# Minibinder variants against UPF0235 protein GXY02_03690

The target is UPF0235 protein GXY02_03690 from Actinomycetota bacterium.

Target sequence: MTQTRDGGLSLAVWVTPGAQRSALAGVVDGRLRVRLAAPPVEGRANAELVRFVAQELRVTPRAVSLSAGGRSRRKLLHVAGVTLDDARRRLGL

Starting binder sequence: SDEELEALIRLAKQAYNRAENRVRRRGGGSRRERRLLTRAALLYAILTAEAEERRRERAKKKKKKKQQ

Modelled complex:
Amino acid sequence: MTQTRDGGLSLAVWVTPGAQRSALAGVVDGRLRVRLAAPPVEGRANAELVRFVAQELRVTPRAVSLSAGGRSRRKLLHVAGVTLDDARRRLGL
Amino acid sequence: SDEELEALIRLAKQAYNRAENRVRRRGGGSRRERRLLTRAALLYAILTAEAEERRRERAKKKKKKKQQ
């Protein structure tokens, strides 16, 4: 049975906490690198990553969750309720 | 289709590279230029993750079929 949030997106991110401002740091092999304005504490960095991604995709923070890598700098995010076509439209490219 | 996804990845990578070069050459670029760079990076990463997800799903089906 299909879940109500099927068709969501995944996003692989490498994070560097402890920055003054959250910002893109680059893309390497198709993986997003982000500096986070949060201390290197698991819950704090994860929360700031969720906030940053939600802001850039213009979705509610509730739509963004961490699906893997809670204690790792290599994180996988899930964005609920957004199809690939929606993401293309929202990002304007 | 997988072919369409790969084409989109190539286009997104090109858009990201152009935006990154523009921002780098301008000492960090304007706020608008940085936002466009971030958006291009996100799209590139999202498309790549989709391709990886499709590969993982295919591998999972192959493993399940082997165990049967």

Nothing here is measured in a laboratory: all structures and effects on binding are computed predictions.

## The face of the binder's second helix

What does L43->R, in the binder's second helix, do to the starting design?

Result: Predicted affinity is lower, so the starting design remains the current lead. Binder L43 rests against target R88, L91 and L93. Arginine keeps only the L93 contact and brings its positive charge near R88, so lost hydrophobic packing and repulsion probably both contribute.

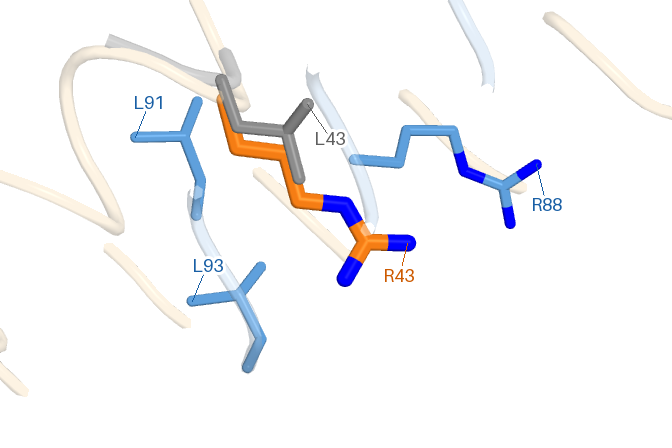
L43->R near target R88, L91 and L93, with the old side chain gray, the new one orange and target residues blue. Throughout, dashed lines are the polar contacts of just the one model drawn; some don't hold up in repeat predictions, and the text doesn't count them.

How does L42->I/A49->S, in the same helix, compare?

Result: Predicted affinity is higher, and this variant becomes the current lead. Binder L42 touches target E56 and L91, whereas isoleucine meets L32, E56 and L57. Binder A49 simply lies against target S10, but serine can use its hydroxyl, and it hydrogen bonds to the backbone of target A12. Binder T38 also gains target L24. Either replacement, or both, could explain the gain.

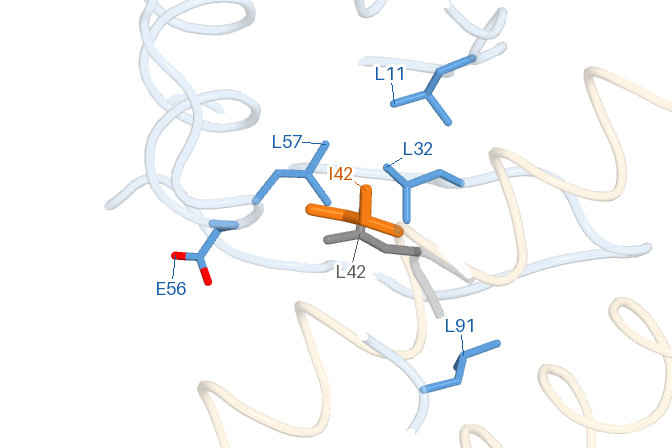
L42->I with target L11, L32, E56, L57 and L91.

What follows from the charge reversal E53->R, farther along the helix?

Result: Predicted affinity is about the same, and the current lead stays. Binder E53 forms a salt bridge with R5 in the target's N-terminal loop, while arginine finds no stable partner. The bridge seems to be worth little, perhaps because water competes for these charges.

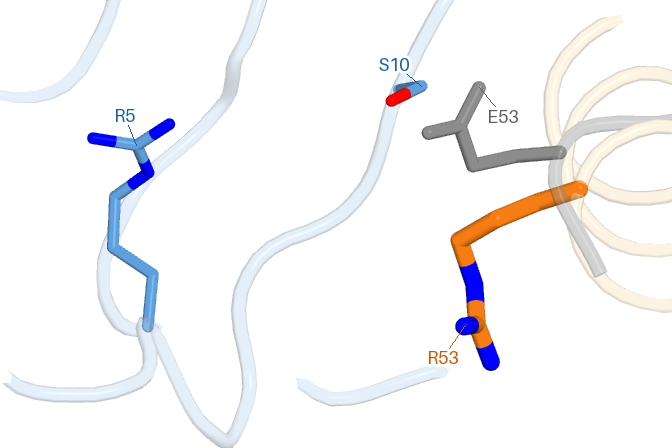
E53->R with target R5 and S10.

What happens when L47->D puts an acid in the middle of the helix?

Result: Predicted affinity hardly moves, and the replacement is dropped. Binder L47 only grazes target L84, A87 and L91, so there is little packing to lose. Aspartate forms a salt bridge with target R88, whose benefit may be offset by the cost of pulling water away from the charges.

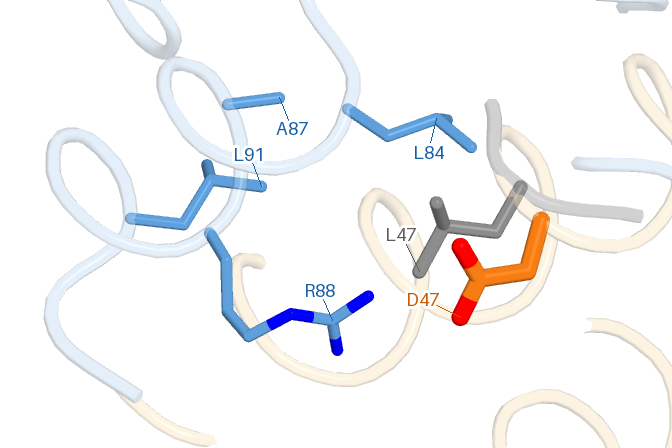
L47->D with target L84, A87, R88 and L91.

How does the neighbouring replacement I46->L fare?

Result: The variant has higher predicted affinity and takes over as the current lead. Both side chains sit against L9 and L11 on a target strand, and binder E50 now also touches target L84. Leucine has the same atoms as isoleucine but branches farther from the backbone, which may fit this hydrophobic patch better and generally suits a helix.

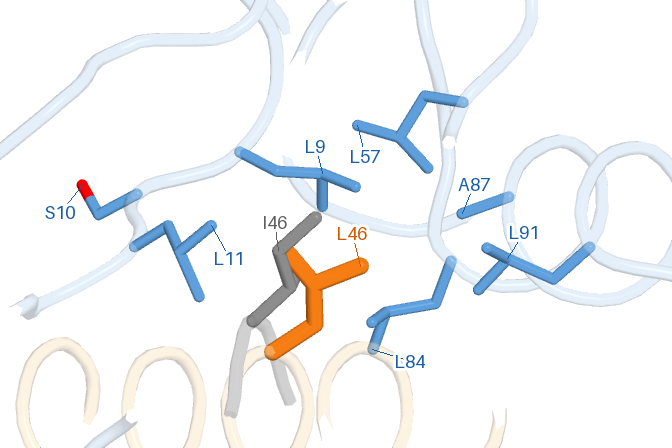
I46->L with target L9, L11, L57, L84, A87 and L91.

## The target's strands and the helix around E56

What is the effect of A41->M, in the binder's second helix?

Result: Predicted affinity falls, and the current lead is kept. Binder A41 touches target L24, and methionine extends to G26 and L32 as well. However, the binder shifts: its first helix gains contacts, while its L37, R39 and I42 lose target L24, L91 and E56, respectively. The longer side chain probably needs more room than this close approach allows.

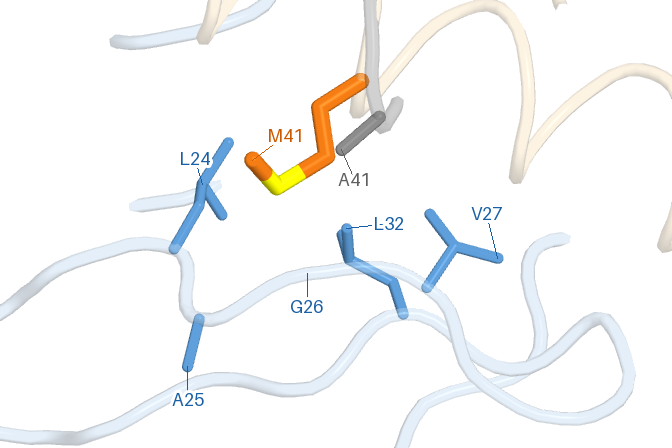
A41->M with target L24, G26, V27 and L32.

How does L46->W/S49->K, about a helical turn apart, perform?

Result: Predicted affinity is far lower, and neither replacement is kept. Binder W46 retains target L9 but trades L11 for A87. Binder K49 merely brushes target S10 and L76, without serine's hydrogen bond to A12. The binder moves, separating its Y44 from target G30 and its E52 from target R31. Crowding is plausible, though the two enlarged side chains cannot be judged separately.

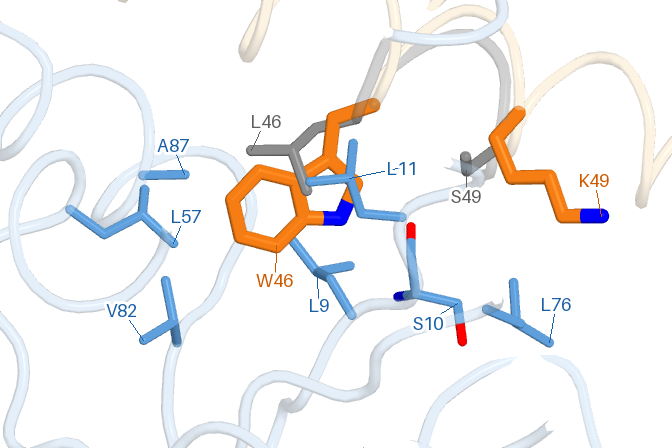
L46->W/S49->K with target L9, S10, L11, L76 and A87.

What comes of placing two aromatic rings in that helix with T38->F/L43->Y?

Result: Lower predicted affinity leaves the current lead in place. Binder F38 adds target L32 and L57 to threonine's partners, L24 and E56. Binder Y43 adds target L84 to leucine's R88, L91 and L93. Yet the binder is displaced: its R39 and I42 lose target L91, I42 also loses E56, and its R35 approaches the like charge of target R58. This variant alone cannot show which ring is responsible.

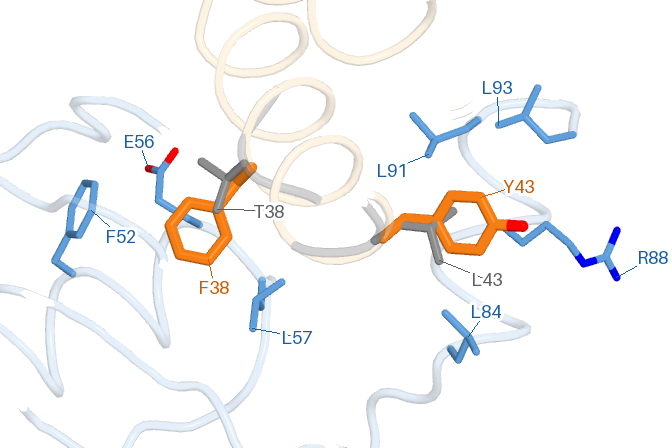
T38->F/L43->Y with target F52, E56, L57, R88, L91 and L93, the old binder laid onto the new pose.

What does T38->S do on its own?

Result: Predicted affinity drops sharply, so the binder keeps T38. Serine lacks only threonine's methyl group, yet it scarcely reaches target L24 and E56. The binder shifts, its first helix meeting target L84 and R88, while its L37 loses target L24 and its R39 and I42 lose L91. That methyl group appears to fill a space important for seating the helix.

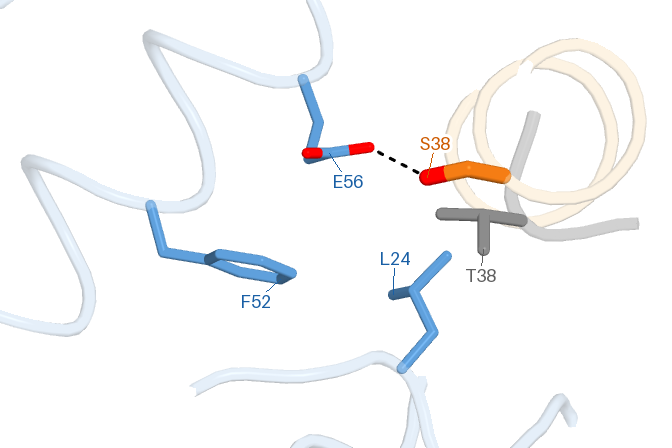
T38->S with target L24, F52 and E56.

How does Y16->F/A41->H, with one replacement in each binder helix, compare?

Result: Predicted affinity is much lower, and the current lead stands. Without tyrosine's hydroxyl, binder F16 cannot hydrogen bond to the backbone of target V27, and it loses the packing there too. Binder H41 reaches beyond target L24 to G26 and V27. Binder I42 trades target L32 for L24, while binder L37 and Y44 lose target L24 and G30. Crowding at position 41 would agree with the methionine variant, but the missing hydrogen bond may also matter.

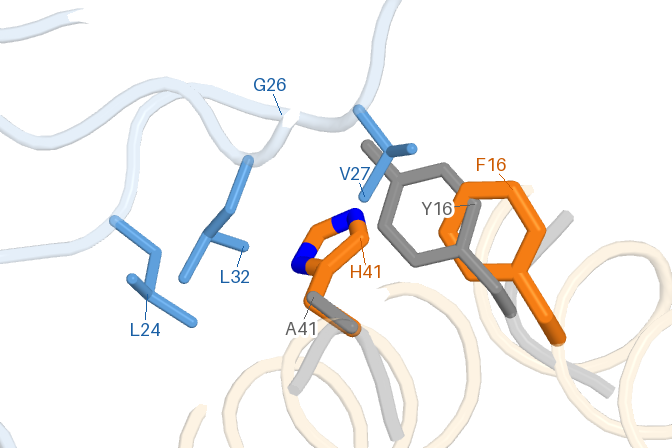
Y16->F/A41->H with target L24, G26, V27 and L32.

## The target's C-terminal end and the G30 loop

What happens with L43->Y alone?

Result: Predicted affinity rises, making this the current lead. Binder Y43 keeps leucine's partners, target R88, L91 and L93, although binder S49 slips off target S10. The broad, uncharged ring may cover the leucines and the arginine's hydrocarbon stem more fully, without the repulsion that R43 brings. Since T38->F/L43->Y starts from the same design, its loss points to F38, at least alongside Y43.

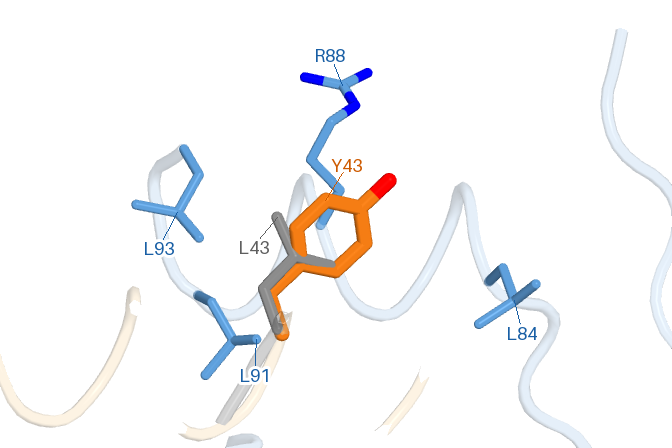
L43->Y with target L84, R88, L91 and L93.

What does Y44->S do at the next binder position?

Result: This variant's predicted affinity is lower, and it is set aside. Binder Y44 lies against target V27 and G30, while serine makes no lasting contact. Binder S49 regains target S10, but two hydrogen bonds to the target backbone disappear: binder Y16 to V27, and binder T48 to G30. The ring probably supports these neighbouring bonds as well as providing its own packing.

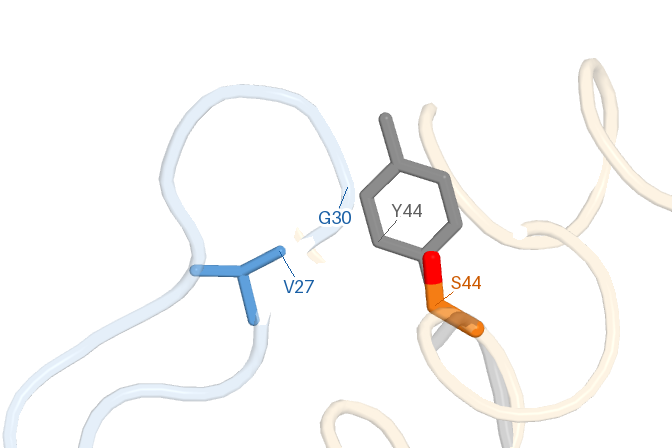
Y44->S with target V27 and G30.

How does R39->Q/L47->M fare in the same helix?

Result: Predicted affinity declines, so the current lead is unchanged. Binder R39 forms a salt bridge with target E56 and touches L91, despite lying near positively charged R58. Glutamine gives up both the attraction and the repulsion, keeps L91 and hydrogen bonds to its backbone. Binder M47 has a looser hold on target L84 than leucine does. Since aspartate is tolerated at 47, the lost bridge is the likelier cause, though it is not isolated.

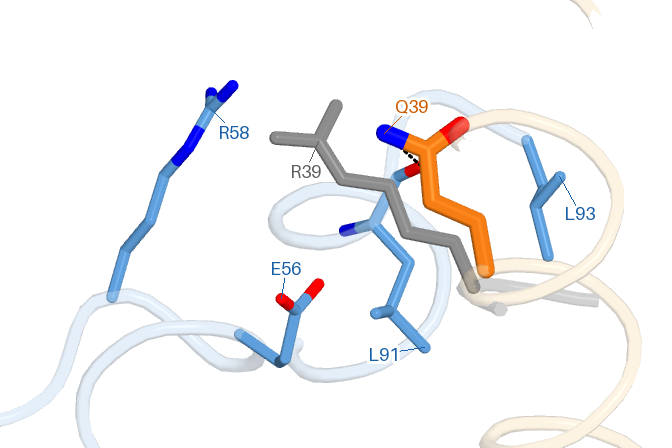
R39->Q with target E56, R58, L91 and L93.

What is the effect of A40->T/K61->R, in the middle and near the end of the binder?

Result: There is no clear change in predicted affinity, and neither replacement is carried forward. Binder T40 settles against target L93, which alanine only skims. Neither lysine nor arginine at binder position 61 engages the target steadily. A little extra contact with the target's last residue seems to add little.

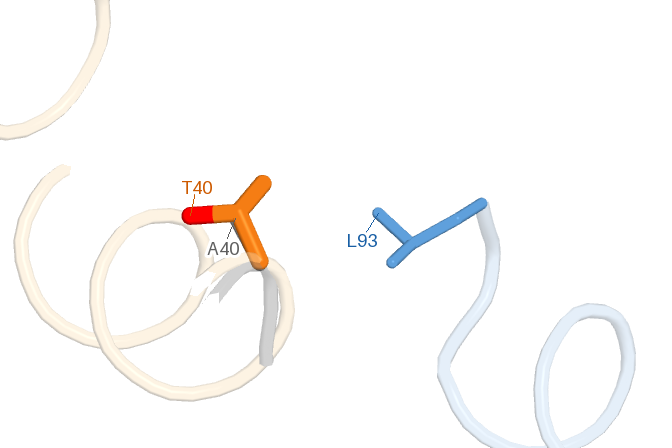
A40->T with target L93.

## The target's N-terminal region and the charged rim

What follows from S49->D, in the binder's second helix?

Result: Predicted affinity is far lower, and the binder keeps S49. Serine hydrogen bonds to the backbone of target A12, but the aspartate variant has no reliable modelled placement, so its contacts are unknown. A charge may be hard to accommodate so close to the strand, which would also fit the variant containing K49.

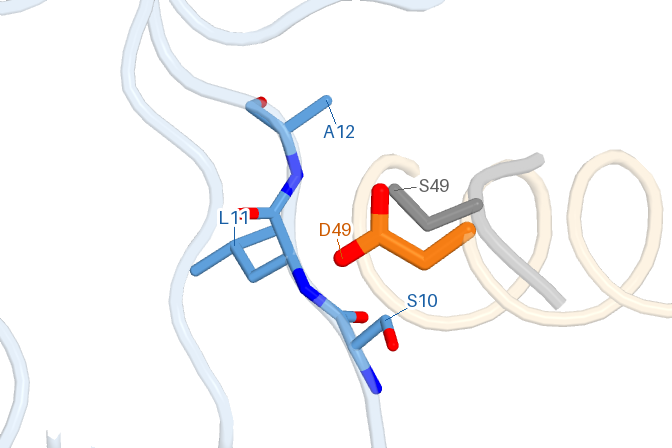
S49->D with target S10, L11 and A12, the variant laid onto the earlier design's pose.

What does E53->R do in the current lead, which now carries L46 and Y43?

Result: Again predicted affinity is essentially level, and the replacement is not kept. Here binder E53 only brushes target R5 and S10, while arginine lies against R5 despite their like charges. Binder S49 gains target L11, and binder E52 loses its salt bridge with target R31. Position 53 appears indifferent to the sign of its charge.

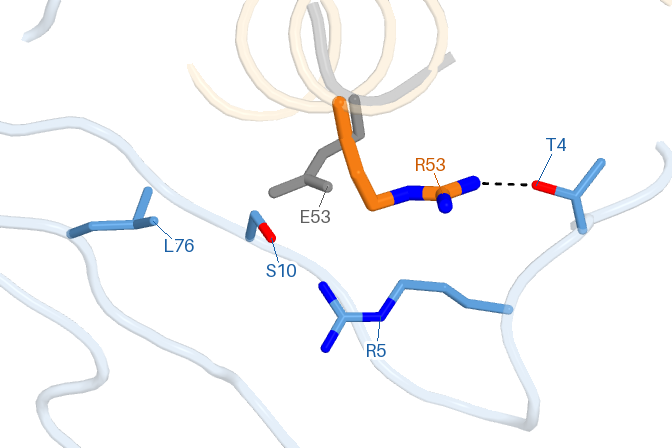
E53->R with target T4, R5, S10 and L76.

How does R39->K, exchanging one positive side chain for another, compare?

Result: Predicted affinity is similar, so the binder retains R39. Lysine preserves the salt bridge with target E56 and the packing on L91, without arginine's close approach to R58. Binder E52 again loses target R31. Together with the glutamine variant, this suggests that a positive charge matters more here than which residue supplies it.

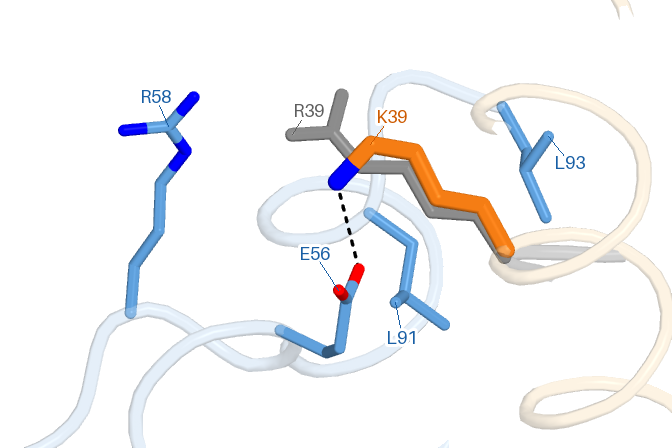
R39->K with target E56, R58, L91 and L93.

What comes of L8->F/E57->M, one in each binder helix?

Result: Predicted affinity stays about where it is, as does the current lead. Binder F8 touches target M1 in place of leucine's partner, T2. Binder E57 is only just in reach of target R5, and methionine has no consistent contact. The bridge from binder E52 to target R31 is lost here too, suggesting that it contributes little.

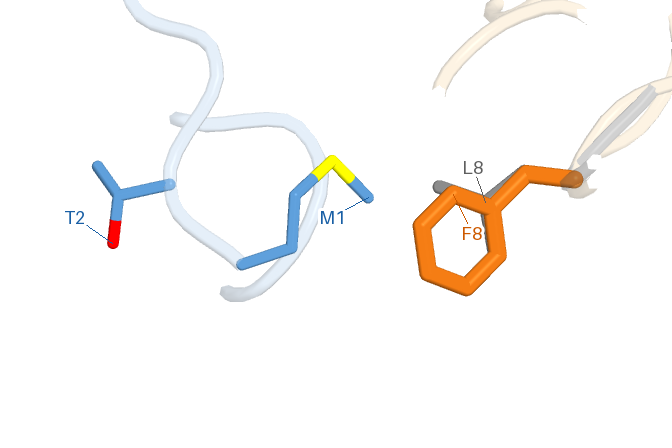
L8->F with target M1 and T2.

## What this target wants from a binder

The best design carries L42->I/L43->Y/I46->L/A49->S. Its predicted affinity is far higher than the starting design's, and its interface is modelled with confidence.

Final binder sequence: SDEELEALIRLAKQAYNRAENRVRRRGGGSRRERRLLTRAAIYYALLTSEAEERRRERAKKKKKKKQQ

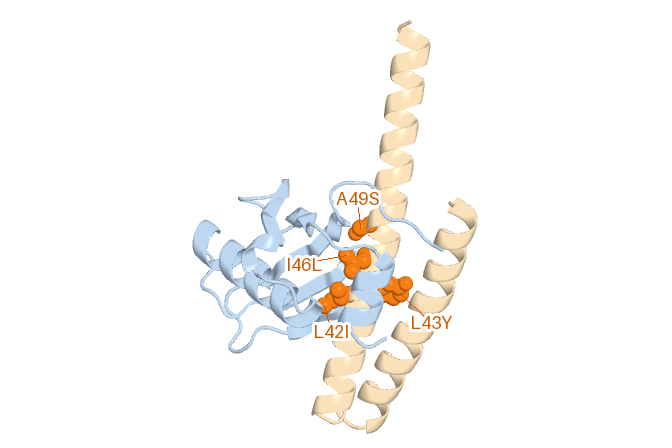
The whole final complex, with the target pale blue, the binder pale orange and side chains that differ from the start as orange spheres.

The predictions favor a closely fitted hydrophobic face on the binder's second helix. Binder position 38 suits threonine against target L24 and E56, and position 41 suits a small alanine against L24. Leucine at binder 46 fits target L9 and L11, and tyrosine at 43 covers target R88, L91 and L93. Isoleucine at binder 42 meets target L32, E56 and L91, though its benefit is seen only together with S49.

Around this face, the predictions favor uncharged hydrogen bonds to the target backbone: binder S49 to A12, Y16 to V27 and T48 to G30, with the ring of binder Y44 apparently supporting the last two. Arginine or lysine at binder 39 pairs with target E56, while the salt bridges tested at binder 47 and 53 make little predicted difference.

The predictions argue against arginine at binder 43, charge at 49, shrinking 38 or 44, and bulk at 38, 41 and possibly 46. A larger side chain can touch more of this target and still lower predicted affinity, apparently by unseating the rest of the helix.